# Reshaping a nanobody against a ketosteroid isomerase

The surface this nanobody covered on the ketosteroid isomerase of Aliterella atlantica CENA595 was a mixture of grease and charge. Leucines and phenylalanines on a helix lay near a hydrophobic recess containing a tryptophan and a methionine, with loops and charged side chains around them.

Target sequence: MSQAAQKAAISQYYASLAAMDRDGWLEVLAADAVIYDPVGKPPLRVQENSPKFFDLLSRFYKQFAIVQDYVFIVGQKAAVKWTMRVVAINERTAKAEGISVFEFDKQGKIALIESYWDEASIKGQLAG

Starting nanobody, a VHH of 122 residues: QVQLQESGGGLVQAGGSLRLSCAAAGRLDDIEGMGWFRQAPGKEREFVGTMYFLLNITYYADSVKGRFIISRDNAKNTVYLQMNSLKPEDTAVYYCAALGFSLFLFGLDEYWGQGTQVTVSS

Predicted structure:
């Protein structure tokens, strides 16, 4: 899989999340993909959880945007430094940054994501 | 673990009211929302309404909007469902649910009560 294709998959992953586009999101994920976000919490198993995930996103957020600040790719893995901005349904805003590690399968689909960031900071900003 | 205990179910005539209670106990730090689901005989469990604590918002199913009100007593870790203008089609077992989740890419834990019967007669 080319690095250009891997970068495109990562970009589609984040763009689909921002658009709350479940189909576009699933298109770049392996059927058995597992997402730890953040690491230390129970994972989202894409095969089992994706409808509940998007339902919850739409209940909490009016919009959010994720900017890929740096992308580094070696073999079938990528490290992405990102910045996220959200507007919650109650009009409060929050900003976070983090690092996510992506692993691709042989078909070029994202099979594993491990995201490192401080969720408590977002909760604090949204609570006021 | 989180334990949920419903109360307040019973028999009521159409047009009447009931108030259900759900008391939560146990490890409450992870709970980000509480709400109500119902299941009529032979049907799938149906969403009624959920209150999300961090953002202080409440969502209702269209079938109950304007008739049902969810409220919370933080001091008692209790969520209520005030059911007004009850109809025979509101007859169901009502389940309290509590949701533990991360705000971004969710690991989702669901906790359920035992259910309380609500019967609305004509």
């Amino acid at each position: 899989m080319s690095q250009a294709a891997q970068k495109a998959a990562i970009s589609q992953y984040y763009a689909s999340l921002a658009a709350m586009d479940r189909d576009g999101w699933l298109e770049v994920l392996a059927a058995d993909a597992v997402i730890y976000d953040p690491v230390g919490k129970p994972p989202l198993r894409v095969q089992e959880n994706s409808p509940k995930f998007f339902d919850l996103l739409s209940r909490f957020y009016k919009q959010f945007a994720i900017v890929q600040d740096y992308v580094f790719i070696v073999g079938q893995k990528a490290a992405v430094k990102w910045t996220m901005r959200v507007v919650a349904i109650n009009e409060r805003t929050a900003k976070a940054e983090g690092i996510s590690v992506f692993e691709f399968d042989k078909q070029g689909k994202i099979a594993l994501i491990e995201s490192y960031w401080d969720e408590a900071s977002i909760k604090g900003q949204l609570a006021g | 673990q989180v334990q949920l205990q419903e109360s307040g179910g019973g028999l009521v005539q159409a047009g009447g009211s009931l108030r259900l209670s759900c008391a939560a106990a146990g490890r409450l730090d992870d709970i980000e929302g509480m709400g109500w689901f119902r299941q009529a005989p032979g049907k799938e469990r149906e969403f009624v309404g959920t209150m999300y604590f961090l953002l202080n918002i409440t969502y209702y199913a269209d079938s109950v909007k304007g008739r049902f009100i969810i409220s919370r007593d933080n001091a008692k870790n209790t969520v209520y469902l005030q059911m007004n203008s009850l109809k025979p089609e509101d007859t169901a077992v009502y389940y309290c649910a509590a949701l533990g989740f991360s705000l971004f890419l969710f690991g989702l834990d669901e906790y359920w009560g035992q259910g309380t019967q609500v019967t609305v007669s004509s």

Numbering runs sequentially along each chain, with no antibody scheme applied. The structures were computed, and the effect of each change was judged from those predictions, with nothing measured.

In the starting model, the nanobody's CDR3 loop laid Phe101, Leu103, Phe104, Leu105 and Phe106 against the target, while CDR2 covered the area around the target's Phe60 and Ile89. Salt bridges joined binder Glu32 to target Lys123 and binder Glu110 to target Lys52. This design was the initial running best, and each mutant was built on the running best of the moment and compared with it. Substitutions always refer to the nanobody.

1. Leu55Thr + Ser102Tyr. Leu55, in CDR2, rested against the target's Phe60, Ala88 and Asn90, while Ser102, in CDR3, only grazed target Asp37, Pro38 and Glu119. The mutant was a poorer predicted binder. It could not be placed reliably on the target, so there were no new contacts to read. Threonine may have offered too little hydrophobic surface, or tyrosine may have been too bulky, but the pair could not be separated.

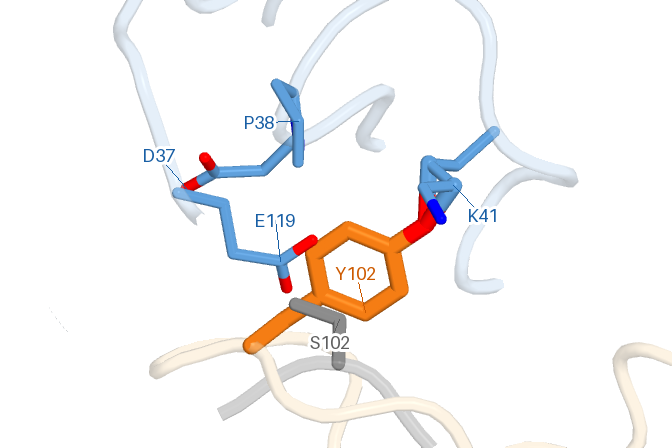
Ser102Tyr near target Asp37, Pro38, Lys41 and Glu119, with the old side chain in gray, the new one in orange and target residues in blue. The close-ups each come from a single predicted structure, whose polar contacts are dashed; the text goes by what most predictions agree on, which may be fewer bonds.

2. Leu55Arg + Phe101Tyr. Both original residues touched the target's Phe60, Leu55 from CDR2 and Phe101 from CDR3. This combination also gave a poorer predicted binder, again with an uncertain placement. Both substitutions brought polar groups toward an aromatic ring, which plausibly suited it less well. Leu55 had now been replaced in two unfavorable mutants, though never alone.

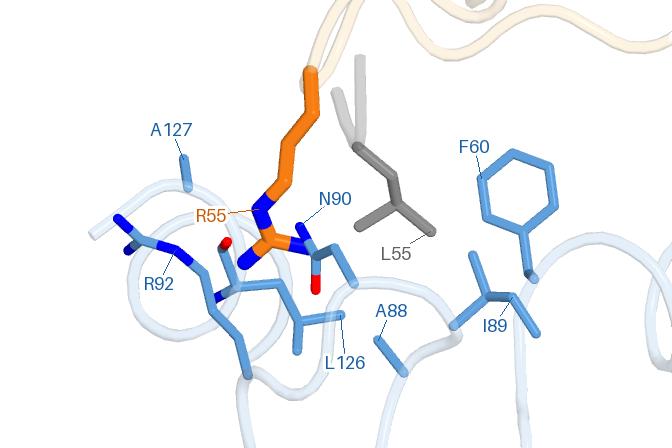
Leu55Arg laid onto the earlier design's pose, near target Phe60, Ala88, Ile89, Asn90 and Leu126.

3. Thr50Ala + Leu105Lys. Thr50, in CDR2, had no consistent contact with the target, and Leu105, in CDR3, leaned on target Asp37 and Phe53. Predicted binding was about the same, and the running best stayed. Neither new residue engaged the target steadily. Binder Phe101 picked up target Lys123 and binder Leu103 reached target Met84, while binder Leu108 left target Lys52. The contacts of Leu105 therefore looked dispensable in this setting.

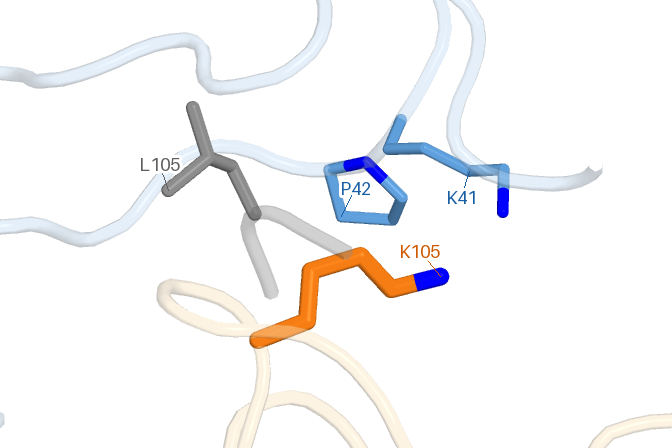
Leu105Lys near target Lys41 and Pro42, with the old binder laid onto the new pose.

4. Tyr52Arg + Phe106His. Tyr52, in CDR2, lay across the target's Leu56, Arg59 and Phe60, and Phe106, in CDR3, covered target Phe53, Leu56 and Leu57. The result was a poorer predicted binder with no trustworthy binding arrangement. Arginine could have been repelled by target Arg59, and histidine is a smaller, more polar partner for a greasy helix than phenylalanine. Either might have been responsible.

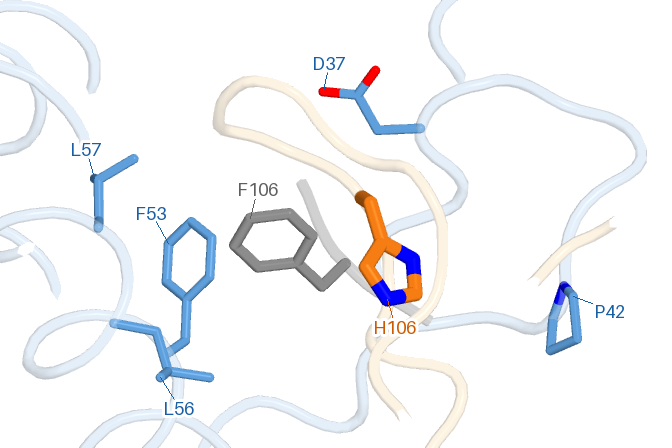
Phe106His beside target Asp37, Pro42, Phe53, Leu56 and Leu57.

5. Phe104Arg + Gly107Ala. Within CDR3, Phe104 reached into the recess formed by target Asp37, Ile66, Met84 and Trp117, and Gly107 brushed target Pro42 and Pro43. The mutant was neither a better nor a poorer predicted binder and was not kept. Arg104 held the old contacts, added target Phe64 and Trp82, and formed a salt bridge with target Asp37. Ala107 made no lasting contact, while binder Ile57 gained target Asn90. The cost of burying a charge may have offset the salt bridge.

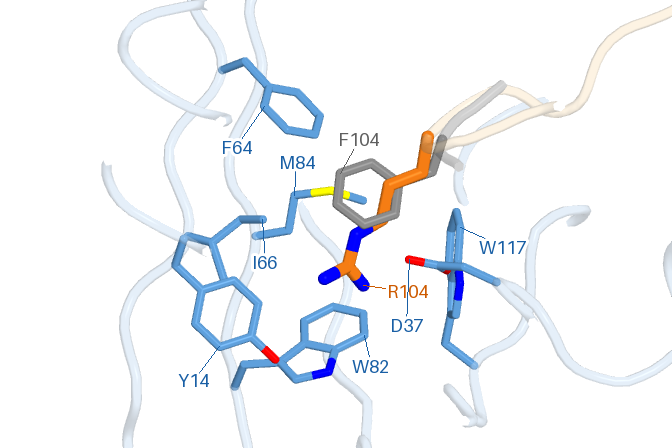
Phe104Arg among target Asp37, Phe64, Ile66, Trp82, Met84 and Trp117.

6. Leu105Gly + Glu110Asp. Leu105 touched the target's Asp37 and Phe53, and Glu110, farther along CDR3, paired with target Lys52. Predicted binding barely moved, leaving the starting design as the running best. Gly105 made a backbone-to-backbone hydrogen bond with target Asp37, and the shorter Asp110 kept the salt bridge. Once again the loop appeared able to manage without the side chain of Leu105.

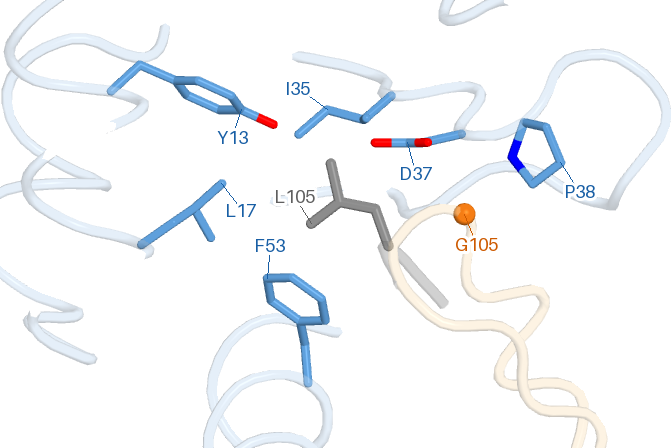
Leu105Gly near target Tyr13, Leu17, Ile35, Asp37, Pro38 and Phe53.

7. Phe104His + Leu108Glu. Phe104 occupied the recess by target Met84 and Trp117, and Leu108, also in CDR3, lay against target Lys52. The mutant came out roughly level as a predicted binder and was set aside. Its pose shifted, with His104 touching target Lys41 and Glu108 finding no regular partner. Binder Leu103 lost its backbone hydrogen bonds to target Tyr61 and Glu119, while binder Ile57 gained target Asn90. The contacts did not explain why so much change cost so little.

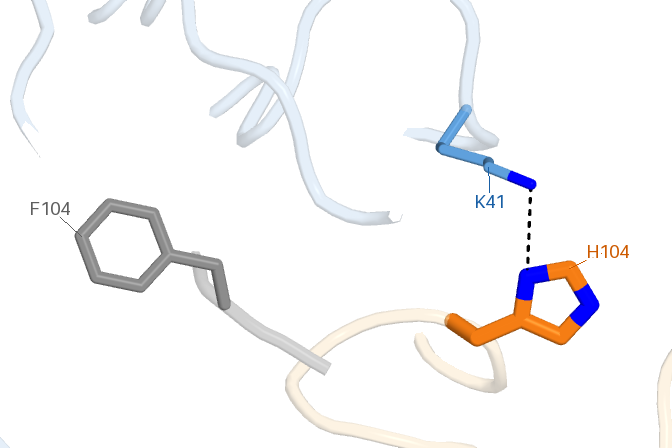
Phe104His near target Lys41, with the old binder laid onto the new pose.

8. Phe104Leu + Glu110Asp. Here the residues replaced were the aromatic ring against target Asp37, Ile66, Met84 and Trp117 and the acid paired with target Lys52. This was a comparable predicted binder, so the running best was unchanged. Leu104 settled against target Phe53 and Phe64, and Asp110 no longer held the target. Leucine seemed an acceptable hydrophobic replacement, although a gain at one position could have masked a loss at the other.

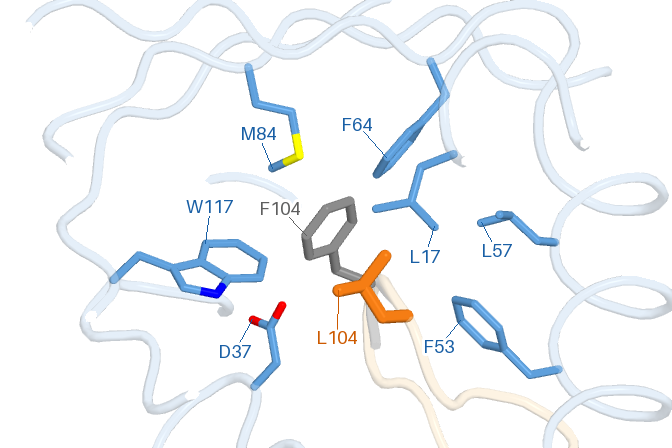
Phe104Leu among target Asp37, Phe53, Leu57, Phe64, Met84 and Trp117.

9. Phe104Leu + Leu105Gly. These CDR3 neighbors had touched the target's Asp37, Ile66, Met84 and Trp117 (Phe104) and its Asp37 and Phe53 (Leu105). Together the substitutions made a far better predicted binder, which became the running best. Leu104 nestled against target Tyr61, Met84 and Trp117, and Gly105 only skimmed target Phe53 and Leu56. Glycine takes little room and permits unusual backbone angles, so it may have let the loop seat the leucine more comfortably. Each substitution had been neutral alongside Glu110Asp, which suggested either that they cooperated or that Asp110 had hidden a benefit.

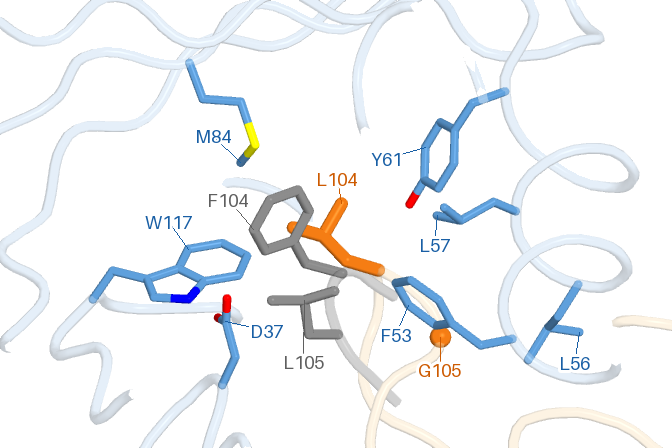
Phe104Leu + Leu105Gly with target Asp37, Phe53, Leu56, Tyr61, Met84 and Trp117.

10. Ser102Thr + Gly107Ser. In the running best, Ser102 hydrogen-bonded to the backbone of target Asp37, and Gly107 lightly touched target Pro42, Pro43 and Leu44. The mutant was a better predicted binder, and both substitutions were carried forward. Thr102 fitted against target Pro38, Lys41 and Glu119, while Ser107 met target Pro42 and hydrogen-bonded to its backbone. Binder Leu55 gained target Asn90 and Leu126, and binder Phe106 gained target Leu17, though binder Tyr52 lost target Leu56. Small hydroxyl-bearing residues appeared to suit this partly polar loop, but their separate contributions were unknown.

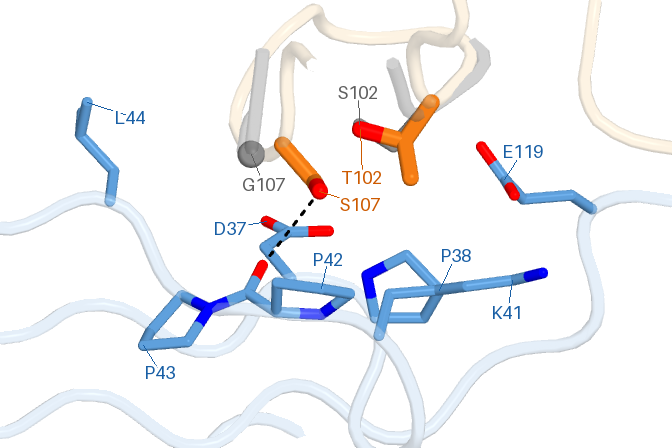
Ser102Thr + Gly107Ser along target Asp37, Pro38, Lys41, Pro42 and Glu119.

11. Tyr52Phe. This substitution removed just the hydroxyl from a CDR2 ring that rested on the target's Arg59 and Phe60. It produced a poorer predicted binder and was dropped. Phe52 touched target Leu56 and Phe60 but no longer Arg59. In CDR3, Leu103 lost target Trp117 and Leu104 lost target Leu57. The hydroxyl may have helped position the ring beside the arginine, although no specific hydrogen bond accounted for the difference.

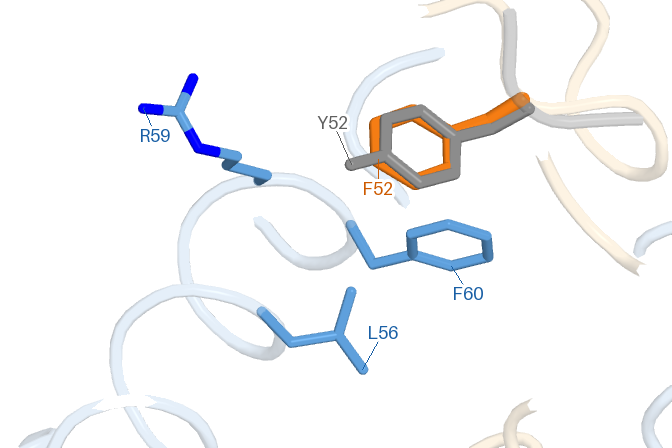
Tyr52Phe beside target Leu56, Arg59 and Phe60.

12. Gly105Ser. Gly105 made only glancing contact with the target's Phe53 and Leu56. With serine in its place, the nanobody was a far poorer predicted binder, so glycine stayed. Ser105 grazed target Asp37, Pro38, Phe53, Trp117 and Glu119. Binder Thr102 traded target Pro38 for Lys123 and a hydrogen bond to Glu119, binder Tyr52 regained target Leu56, and binder Leu55 lost target Asn90 and Leu126. The remodeled loop probably depended on glycine's size or flexibility, even though the original loop had accommodated leucine and lysine here.

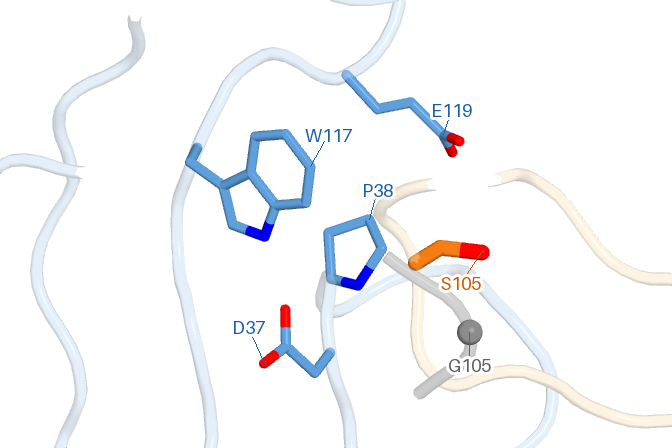
Gly105Ser near target Asp37, Pro38, Trp117 and Glu119, with the old binder laid onto the new pose.

13. Gly105Lys + Phe106Tyr. Gly105 lay lightly against target Phe53 and Leu56. Phe106 by now sat among target Leu17, Ile35, Asp37, Leu44 and Phe53, with its backbone hydrogen-bonded to that of Leu44. A far poorer predicted binder resulted, one that could not be docked with any certainty, and it was discarded. Given the serine result, losing glycine could have been enough. A hydroxyl in the largely hydrophobic site around Phe106 may have added to the cost.

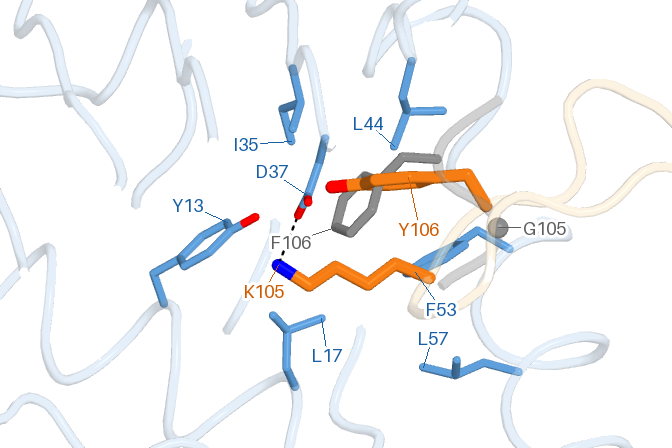
Gly105Lys + Phe106Tyr near target Tyr13, Leu17, Ile35, Asp37, Leu44 and Phe53.

14. Leu104Val. Leu104 was in contact with the target's Leu57, Tyr61, Met84 and Trp117. The valine mutant was a far poorer predicted binder, and leucine was retained. Val104 kept target Met84 and Trp117 but exchanged Leu57 and Tyr61 for Phe64. Binder Leu103 gained target Phe60 while losing its packing against Trp117 and Glu119, and binder Glu110 moved against target Lys52. Valine is shorter and branches next to the backbone, so it may have filled the recess less well or strained this version of the loop.

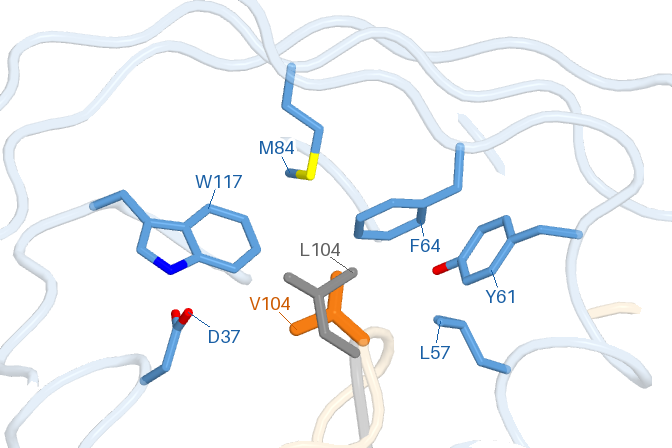
Leu104Val among target Leu57, Tyr61, Phe64, Met84 and Trp117.

15. Thr58Ala. Thr58, in CDR2, had no sustained contact with the target. Alanine gave a far better predicted binder and joined the running best. Ala58 itself hardly reached target Ile89, but binder Tyr52 and Leu55 both gained that residue, and the framework's Phe47 met target Arg59. Binder Tyr59 lost its hydrogen bond to the backbone of target Arg59, and binder Leu103 and Leu104 lost target Trp117 and Leu57, respectively. The benefit was probably indirect, perhaps a resettling of CDR2, and the contacts alone did not explain its size.

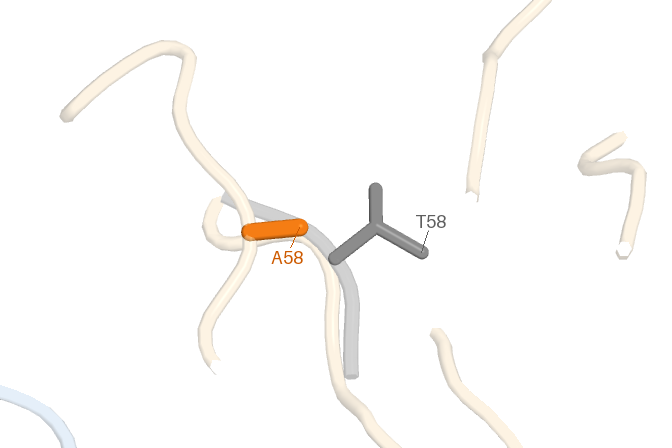
Thr58Ala, with no target residue close enough to be drawn.

16. Ile57Val + Gly100Arg. Ile57, in CDR2, touched the target's Ile89 and Asn90, whereas Gly100, in CDR3, had no stable partner on the target. Predicted binding was essentially unchanged, and neither substitution was adopted. Val57 preserved the same contacts and Arg100 stayed out of the interface, suggesting some tolerance at both positions.

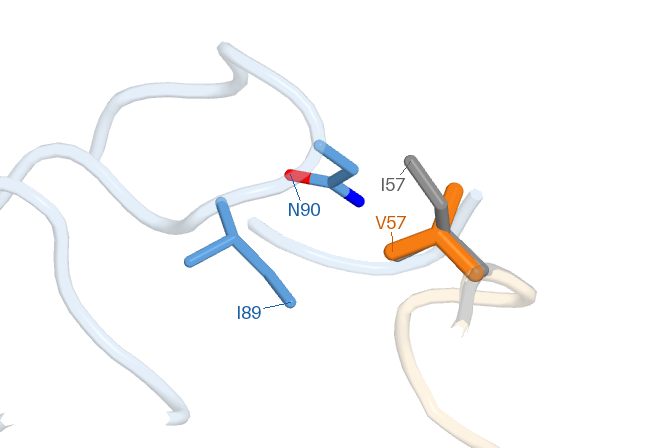
Ile57Val beside target Ile89 and Asn90.

The overall best design was mutant 15, carrying Thr58Ala + Ser102Thr + Phe104Leu + Leu105Gly + Gly107Ser. It was a far better predicted binder than the starting nanobody, and its interface was modeled with confidence.

Final sequence: QVQLQESGGGLVQAGGSLRLSCAAAGRLDDIEGMGWFRQAPGKEREFVGTMYFLLNIAYYADSVKGRFIISRDNAKNTVYLQMNSLKPEDTAVYYCAALGFTLLGFSLDEYWGQGTQVTVSS

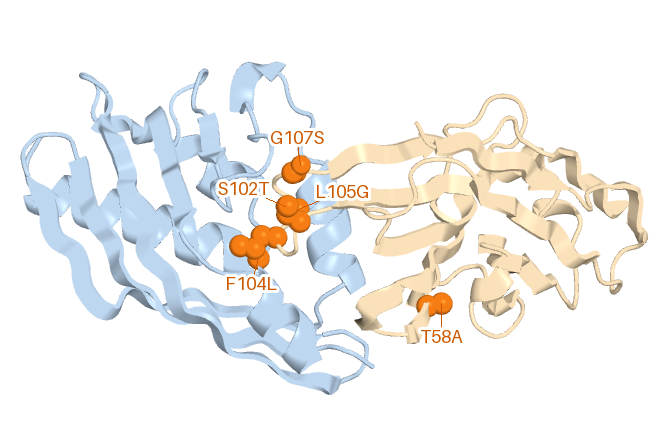
The whole final complex, with the target in pale blue, the binder in pale orange and the side chains that differ from the start as orange spheres.

For this target, the predictions favored a hydrophobic CDR3 tip with a precise shape. Binder Leu103 lay against target Phe60 and Ile122, with backbone hydrogen bonds to Tyr61 and Glu119. Binder Leu104 met target Met84 and Trp117, and binder Phe106 sat among target Leu17, Ile35, Leu44 and Phe53. Between them, position 105 favored glycine, while the small, polar pair of Thr102 and Ser107 suited the target loop from Pro38 to Pro42.

In CDR2, the predictions favored tyrosine at 52, alanine at 58 and, less certainly, leucine at 55, supporting an interface around target Arg59, Phe60 and Ile89. Binder Glu32 and Glu110 kept their salt bridges to target Lys123 and Lys52, though their value was never isolated. In the remodeled nanobody, the clearest things to avoid were a side chain at 105, valine at 104 and loss of the Tyr52 hydroxyl. More polar replacements at 55, 101 and 106 also accompanied poorer predicted binding, but that evidence came only from paired substitutions.